# Design review: a minibinder against a BNR/Asp-box repeat protein

The target was a BNR/Asp-box repeat protein from Actinomycetota, and the sequence used may represent a single domain of it. Its binding site combined a stretch of β-strand with several loops.

Target sequence: MTGTSLVFVECALGIVAVDLDGEAVVGFASDARLERPALELALPLVLDADVHGSTVVAVVDRRPPLIVSSDGGGSWREAGGGLPPGRAVAISPQHPDRILFATAERLYLSEDGGRFWRALAPELIDVTRVAWDAGE

Starting minibinder, 83 residues: NQEVIDALAEELAEKLEEALEAFREAIKGKSKKEKKRIRDEYNQLMIRILKKYYKRARELRSKELAERAKALLEAALEEVFAN

Predicted starting complex, target first:
Amino acid sequence: MTGTSLVFVECALGIVAVDLDGEAVVGFASDARLERPALELALPLVLDADVHGSTVVAVVDRRPPLIVSSDGGGSWREAGGGLPPGRAVAISPQHPDRILFATAERLYLSEDGGRFWRALAPELIDVTRVAWDAGE
Amino acid sequence: NQEVIDALAEELAEKLEEALEAFREAIKGKSKKEKKRIRDEYNQLMIRILKKYYKRARELRSKELAERAKALLEAALEEVFAN
């Protein structure tokens, strides 16, 4: 169990830290590393993707904005019905059913592998990347 | 126009300083838990103030205004985060 639920968001403000429990921006994190190795997916319109084990989540430039695979990219289901166009996605390395999704202005969290999503309170500007704090 | 950019940056600096003054007063004598709540409120307020100026920077196609606005916000939020 972690005592913090911190994520990092690259946006117009730079890189900010967001506390998921309080749903608030709590600091700048200019030295945070949000980059991950690029995933090559044989799919058009992929804007961002993340992988944990055999689970792959990808942001696609269409509606609905997400697709999820449980077989390493062999087959896909749609996710995020009703959500706005996406920009970024990250799977929690500690709790892989927790997935963070970002549009340009909002963050959304799923706690069940991408089936249900809720909007988080912070409003942001021009989000481009998200990452989970790599806590223990 | 540089005169417009300077005026907007000065206006932003004034609004952020007003918010900082209000923050300093709001946290006086508060518990640790209450200070956290107040800090979170003022962080979001300052971000909302900045969004207006980012919109103006985009309209003016001014990277300078955007960079100055970010720097002003960073300075203001550093004080909020420290308390």

On the target, the strand ran from A24 to F28, while the loops supplied nonpolar residues such as A12, L13 and I125 and the acidic E105, E123 and D126. The binder faced this surface with helices 2 and 3. All structures and binding effects described here were computed, and would need confirming by experiment.

Each step was made on the best design up to that point, called the current lead, and compared with it.

## 1. L73E/L77I

The predicted effect of L73E/L77I on affinity was detrimental. In the starting design these helix 3 leucines lay against hydrophobic target residues, L73 against L13 and L77 against F28. The variant could not be placed reliably on the target, so its contacts were unknown. A charge beside a leucine may have been costly, or the β-branched isoleucine may have fitted poorly, but the two changes were not separated. The starting design remained the lead.

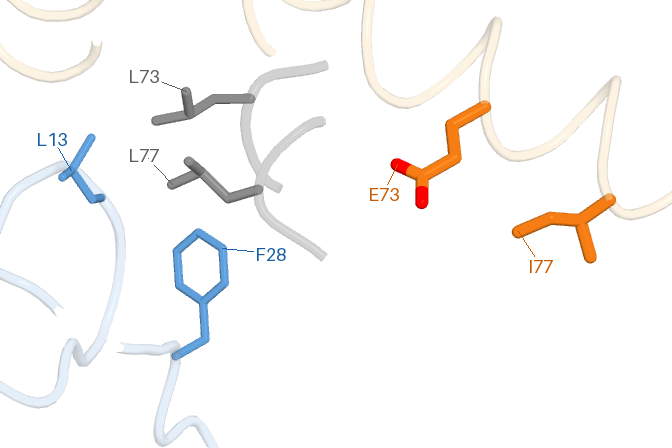
L73E/L77I laid onto the earlier design's pose near target L13 and F28, with old side chains in gray, new ones in orange and target residues in blue. The close-ups each come from a single predicted structure, whose polar contacts are dashed; the text counts only contacts that most of the models share.

## 2. L50Y

With L50Y, the design ranked far above the current lead in predicted binding. On helix 2, L50 had only grazed target L13, whereas tyrosine settled against both L13 and I125. Nearby, binder Y54 gained packing and a hydrogen bond with target D126, although binder K51 lost its salt bridge to target E123. The longer side chain probably filled space between the target's loops that leucine could not reach. L50Y was carried forward.

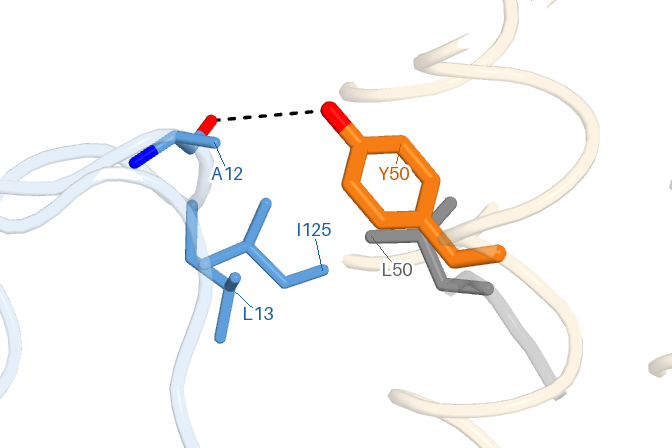
L50Y with target residues A12, L13 and I125.

## 3. F81V

The binder with F81V was predicted to be a much weaker hit than the current lead. F81, near the end of helix 3, had lain along the target strand across V25, V26, G27 and F28. The valine variant gave no dependable binding geometry. Glycine leaves a strand's backbone open to a broad side chain, and valine was probably too short to cover it, besides being a poorer helix former. F81 was retained.

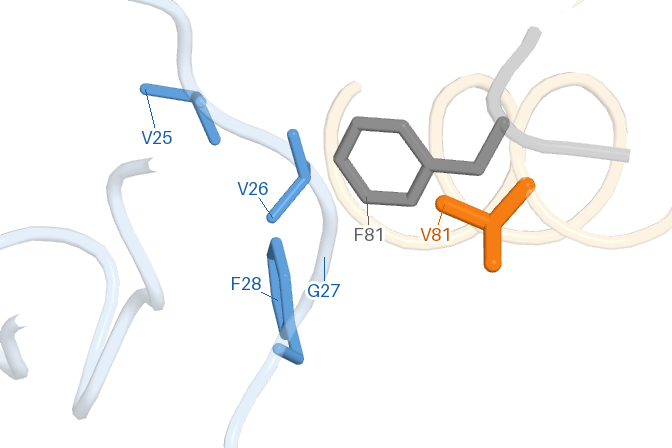
F81V beside target V25, V26, G27 and F28.

## 4. E78D/F81M

With E78D/F81M in place, modelled binding fell. Binder position 78 made only glancing contact with target F28, whichever acid it held. Methionine at 81 still covered target V26 and G27 but no longer reached V25 or F28. That smaller footprint was a plausible contributor, though an effect of aspartate on the helix could not be excluded. Neither change was kept.

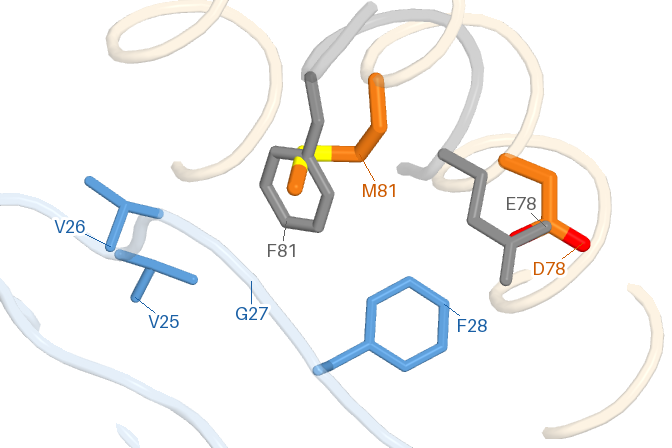
E78D/F81M with target V25, V26, G27 and F28.

## 5. K70I

According to the model, K70I likely diminished binding by a large margin. K70, on helix 3, had merely brushed target A12, L13 and G14, and the variant had no trustworthy placement. Such light contacts did not explain so large a loss. One possibility was that a flexible, polar side chain suited the edge of this loop better than a stiff, nonpolar one. The lead kept K70.

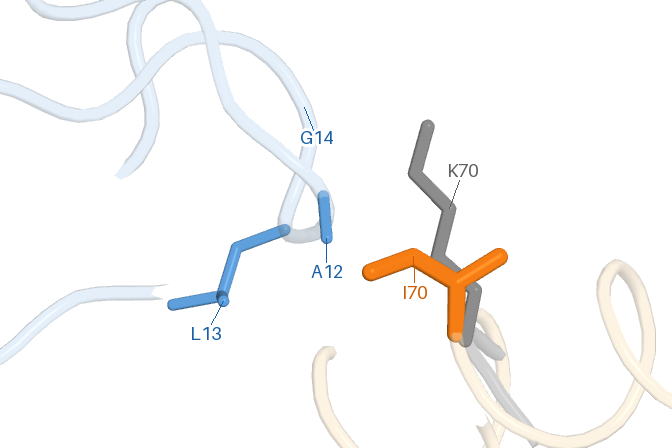
K70I laid onto the earlier design's pose, with target A12, L13 and G14.

## 6. Y50F

Y50F seemed to hurt predicted binding. Without the hydroxyl, the ring stayed against target L13 but lost target I125. Binder Y54 also stopped packing against target D126, while binder K55 gained a salt bridge to target E105. In this background, tyrosine's extra reach may have helped seat helix 2 against the target loop carrying I125 and D126. Y50 stayed in the lead.

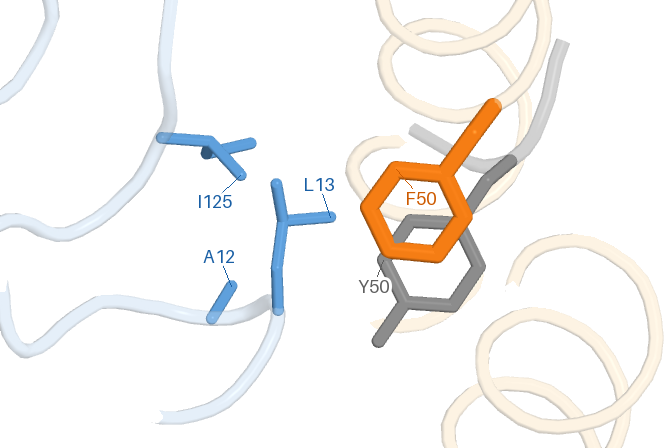
Y50F beside target A12, L13 and I125.

## 7. K36Y/K51I

The computed effect of K36Y/K51I on affinity was strongly detrimental. Of these helix 2 lysines, K36 had scarcely met target G22, whereas K51 had formed a salt bridge with target E105 and rested against target I125. No reliable complex emerged for the variant. Isoleucine cannot pair with an acid, which made the loss of K51 a reasonable suspect, but the tyrosine at 36 may also have contributed. Both changes were dropped.

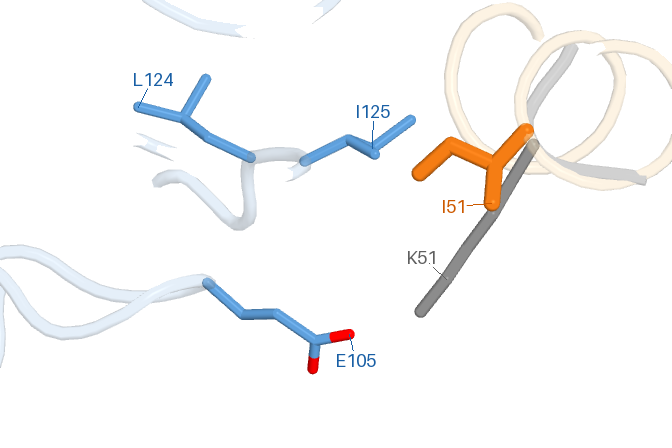
K51I laid onto the earlier design's pose, with target E105, L124 and I125.

## 8. L73T

With L73T, the design was predicted to rank above the current lead as a binder. Threonine lay against target L13 just as leucine had, and the only other difference was that binder I47 lost its contact with that residue. The contacts therefore offered no clear reason for the gain. A smaller, uncharged side chain may have left the target loop more room while still offering it a methyl group. L73T joined L50Y in the lead.

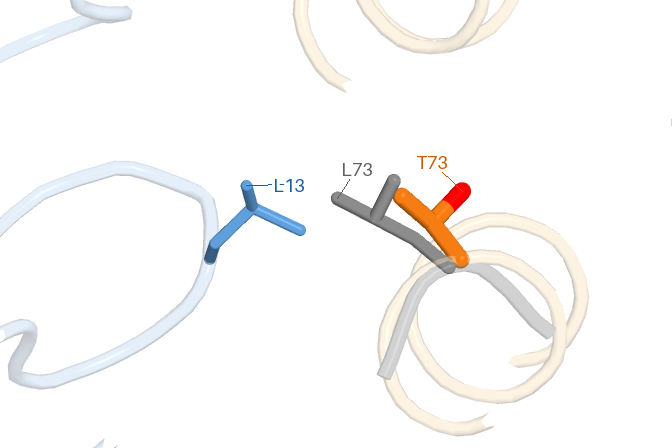
L73T next to target L13.

## 9. D40Q

The binder with D40Q was a weaker predicted hit than the current lead. Either side chain at this helix 2 position rested on target A24. The differences lay further along the helix: Q44 gained packing with target E123, but I47 lost target I125 and R58 lost its salt bridge to target D126. The longer glutamine may have nudged the helix out of its preferred seat. D40 was retained.

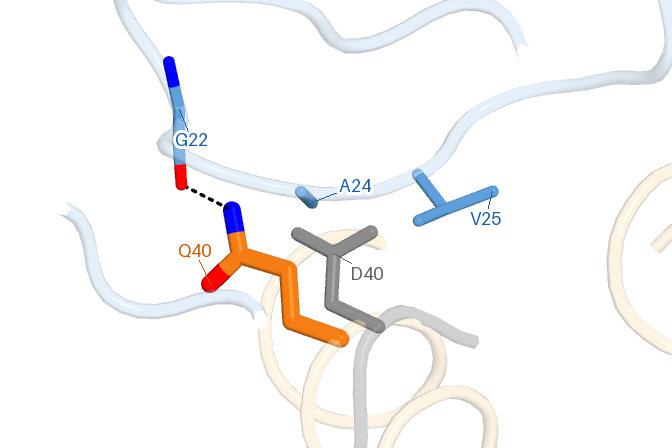
D40Q with target G22, A24 and V25.

## 10. K70F/E74Q

With K70F/E74Q in place, computed binding fell sharply. Binder position 70 still met target L13, position 74 still met target F28, and binder I47 regained its contact with L13, so the contacts did not account for the drop. As in step 5, a hydrophobic replacement for K70 coincided with a large loss, although here its effect could not be separated from that of E74Q. The lead was unchanged.

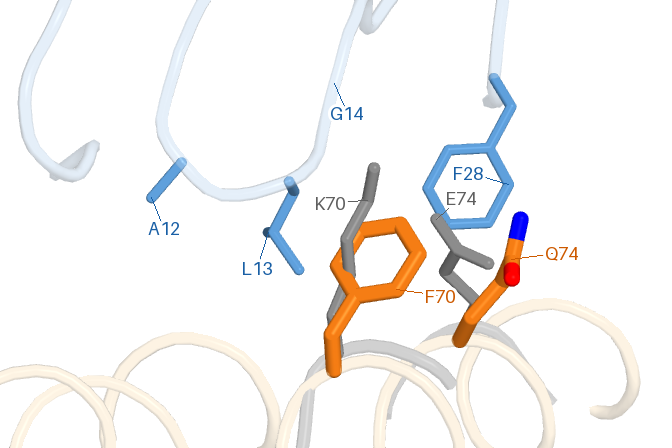
K70F/E74Q with target A12, L13, G14 and F28.

## 11. Y50F/E74R

The model indicated that Y50F/E74R likely enhanced binding. On helix 3, R74 preserved the contact with target F28 and added a hydrogen bond to the backbone of target L13. F50 now reached target A12 as well as L13 and I125. Binder K36 formed a salt bridge with target D19, and binder K51 gained one with target E123 plus a hydrogen bond to the backbone of target L124. Binder I47 and Y54 lost their packing against target I125 and D126, respectively.

Because Y50F alone had been unfavorable in step 6, arginine was the likelier source of the gain, and its flat guanidinium group can both donate hydrogen bonds and lie against a ring. However, that comparison predated L73T, and E74R was not tested alone. Both changes were carried forward.

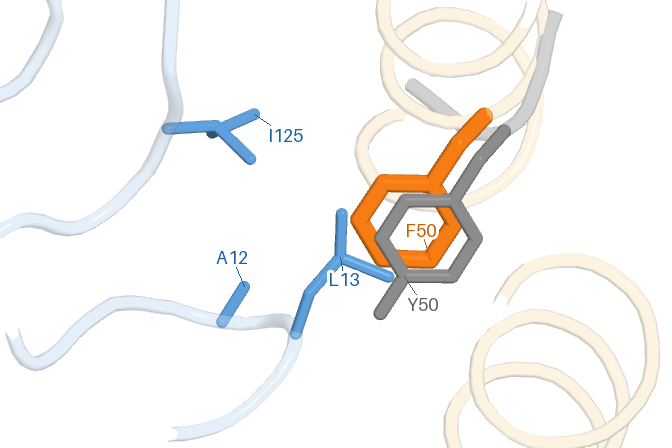
The Y50F change with target A12, L13 and I125.

## 12. R58K/A82S

R58K/A82S seemed not to matter for predicted binding. Lysine at 58, on helix 2, preserved the salt bridge that arginine had made with target D126, suggesting that either positive group could serve. Position 82, on helix 3, had no lasting contact with the target as alanine or as serine. The lead kept R58 and A82.

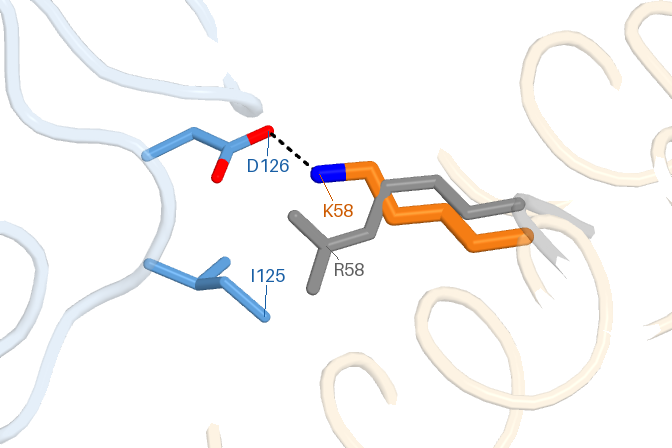
R58K beside target I125 and D126.

## 13. F81L

The expected effect of F81L on affinity was strongly detrimental. Where phenylalanine had spanned the target strand from V25 to F28, leucine engaged only V26. Together with the earlier valine and methionine variants, this suggested that hydrophobicity alone was insufficient in these backgrounds and that coverage of the strand mattered. F81 stayed.

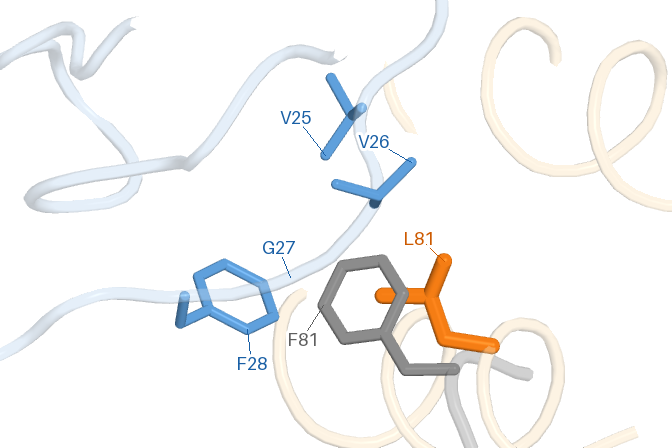
F81L with target V25, V26, G27 and F28.

## 14. Q44R

With Q44R, the design ranked alongside the current lead in modelled binding. On helix 2, Q44 had leaned on target P122 and hydrogen-bonded to the backbone of target E123. Arginine bonded instead to the backbone of target E23, in a different segment, and binder K51 lost its salt bridge to E123. The new hydrogen bond may have roughly offset what was given up. Q44 was retained.

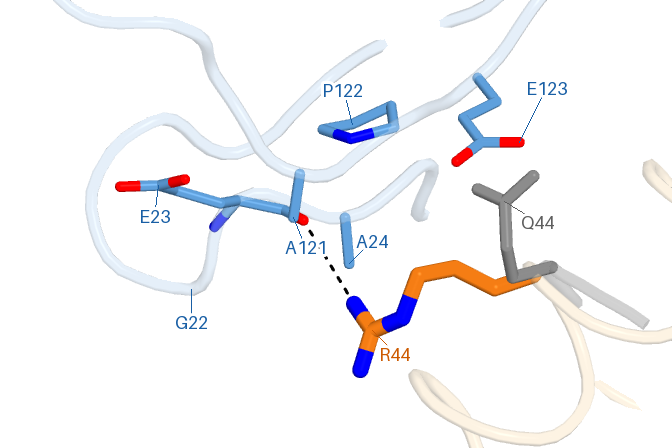
Q44R with target G22, E23, A24, A121, P122 and E123.

## 15. N43V/F50Y

The binder with N43V/F50Y was predicted to be a stronger hit than the current lead. On helix 2, N43 had hydrogen-bonded to the backbone of target V25, and valine replaced that bond with nonpolar contact to the same residue. Y50 covered target A12, L13 and I125, as F50 had. Binder I47 exchanged target V25 for I125, and binder Y54 again lay against target D126. The salt bridges from binder K36 and K51 to target D19 and E123, respectively, disappeared.

Better packing apparently outweighed the lost polar contacts. Step 6 was consistent with a benefit from tyrosine, but the share due to each change was unresolved. Both entered the lead.

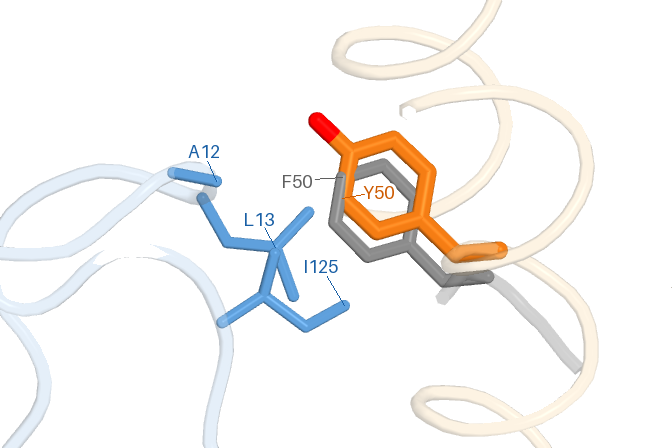
The F50Y change with target A12, L13 and I125.

## 16. R74K/E78D

With R74K/E78D in place, predicted binding stayed level. K74 kept the contact with target F28 but lacked arginine's packing and backbone hydrogen bond with target L13. The shorter D78 only skimmed target F28, on which E78 had rested. The arginine hydrogen bond thus appeared dispensable here, and a long, positive side chain at 74 may have been enough. Neither change was adopted.

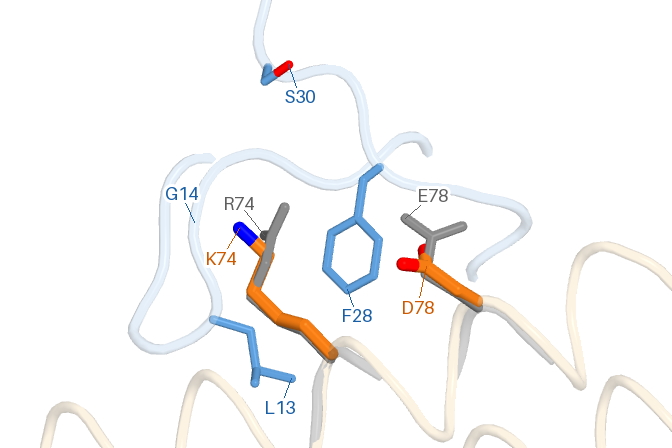
R74K/E78D with target L13, G14, F28 and S30.

## 17. V43I/Y50M

By the model's estimate, V43I/Y50M likely had no effect on binding. I43 met target V25 as valine had, and M50 reached target A12, L13 and I125 as tyrosine had. Binder I47 and L77 both picked up target L13, and binder K51 recovered its salt bridge to target E123. At least alongside I43, spanning the loops from position 50 did not seem to require a ring. The lead kept V43 and Y50.

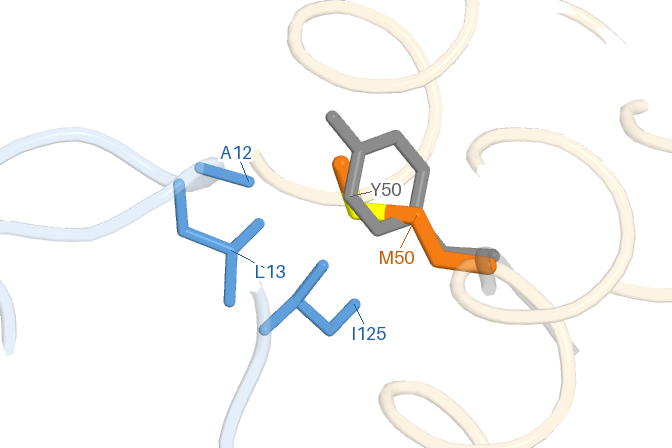
The Y50M change with target A12, L13 and I125.

## 18. F81L

On this lead, F81L seemed not to matter for computed binding. Leucine gave up target V25 and F28 but held both V26 and G27, whereas in step 13 it had held V26 alone and the predicted loss had been large. The two leads differed only by N43V/F50Y, so a better-seated helix 2 may have reduced the dependence on the ring at 81. F81 was retained.

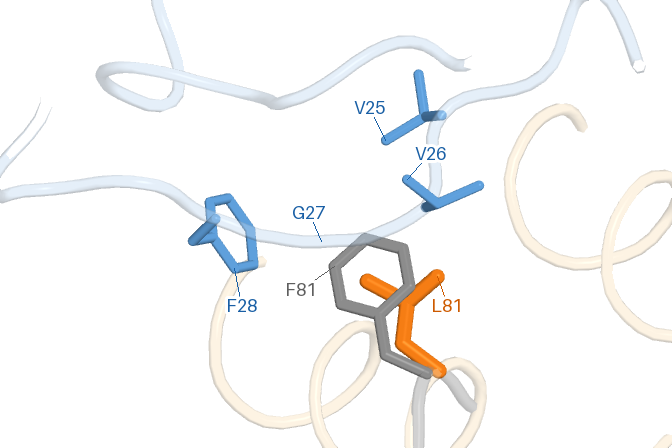
F81L beside target V25, V26, G27 and F28.

## The final design and what the target wants

The best design overall was the lead from step 15. It carried N43V/L50Y/L73T/E74R relative to the start, ranked far above the start in predicted binding, and had a confidently modelled interface.

Final sequence: NQEVIDALAEELAEKLEEALEAFREAIKGKSKKEKKRIRDEYVQLMIRIYKKYYKRARELRSKELAERAKALTRAALEEVFAN

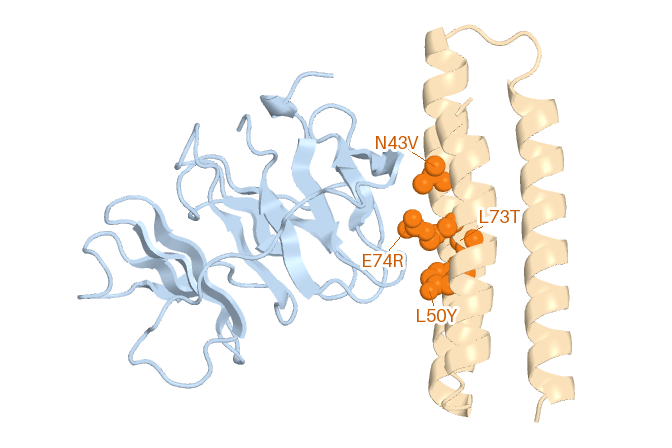
The whole final complex, with the target in pale blue, the binder in pale orange and the side chains that differ from the start as orange spheres.

On binder helix 2, the predictions favored a side chain at 50 long enough to span target A12, L13 and I125. Tyrosine had the best support, and methionine was comparable when paired with I43. Valine or isoleucine at 43 suited target V25. Binder I47, K51 and Y54 also gathered around target I125, with K51 paired to target E105 and Y54 hydrogen-bonded to target D126. Arginine at 44 and lysine at 58 were tolerated.

On helix 3, the predictions favored lysine at 70 and the small, neutral threonine at 73, both beside target L13, and a long, positive residue at 74 against target F28. Phenylalanine at 81 was the most dependable cover for the target strand, with leucine matching it only once N43V/F50Y was present.

The predictions argued against valine at 81, leucine at 50, glutamine at 40 and hydrophobic replacements for K70. Glutamate at 73 and removal of the charge at 51 were also suspect, although each was tested only together with another change.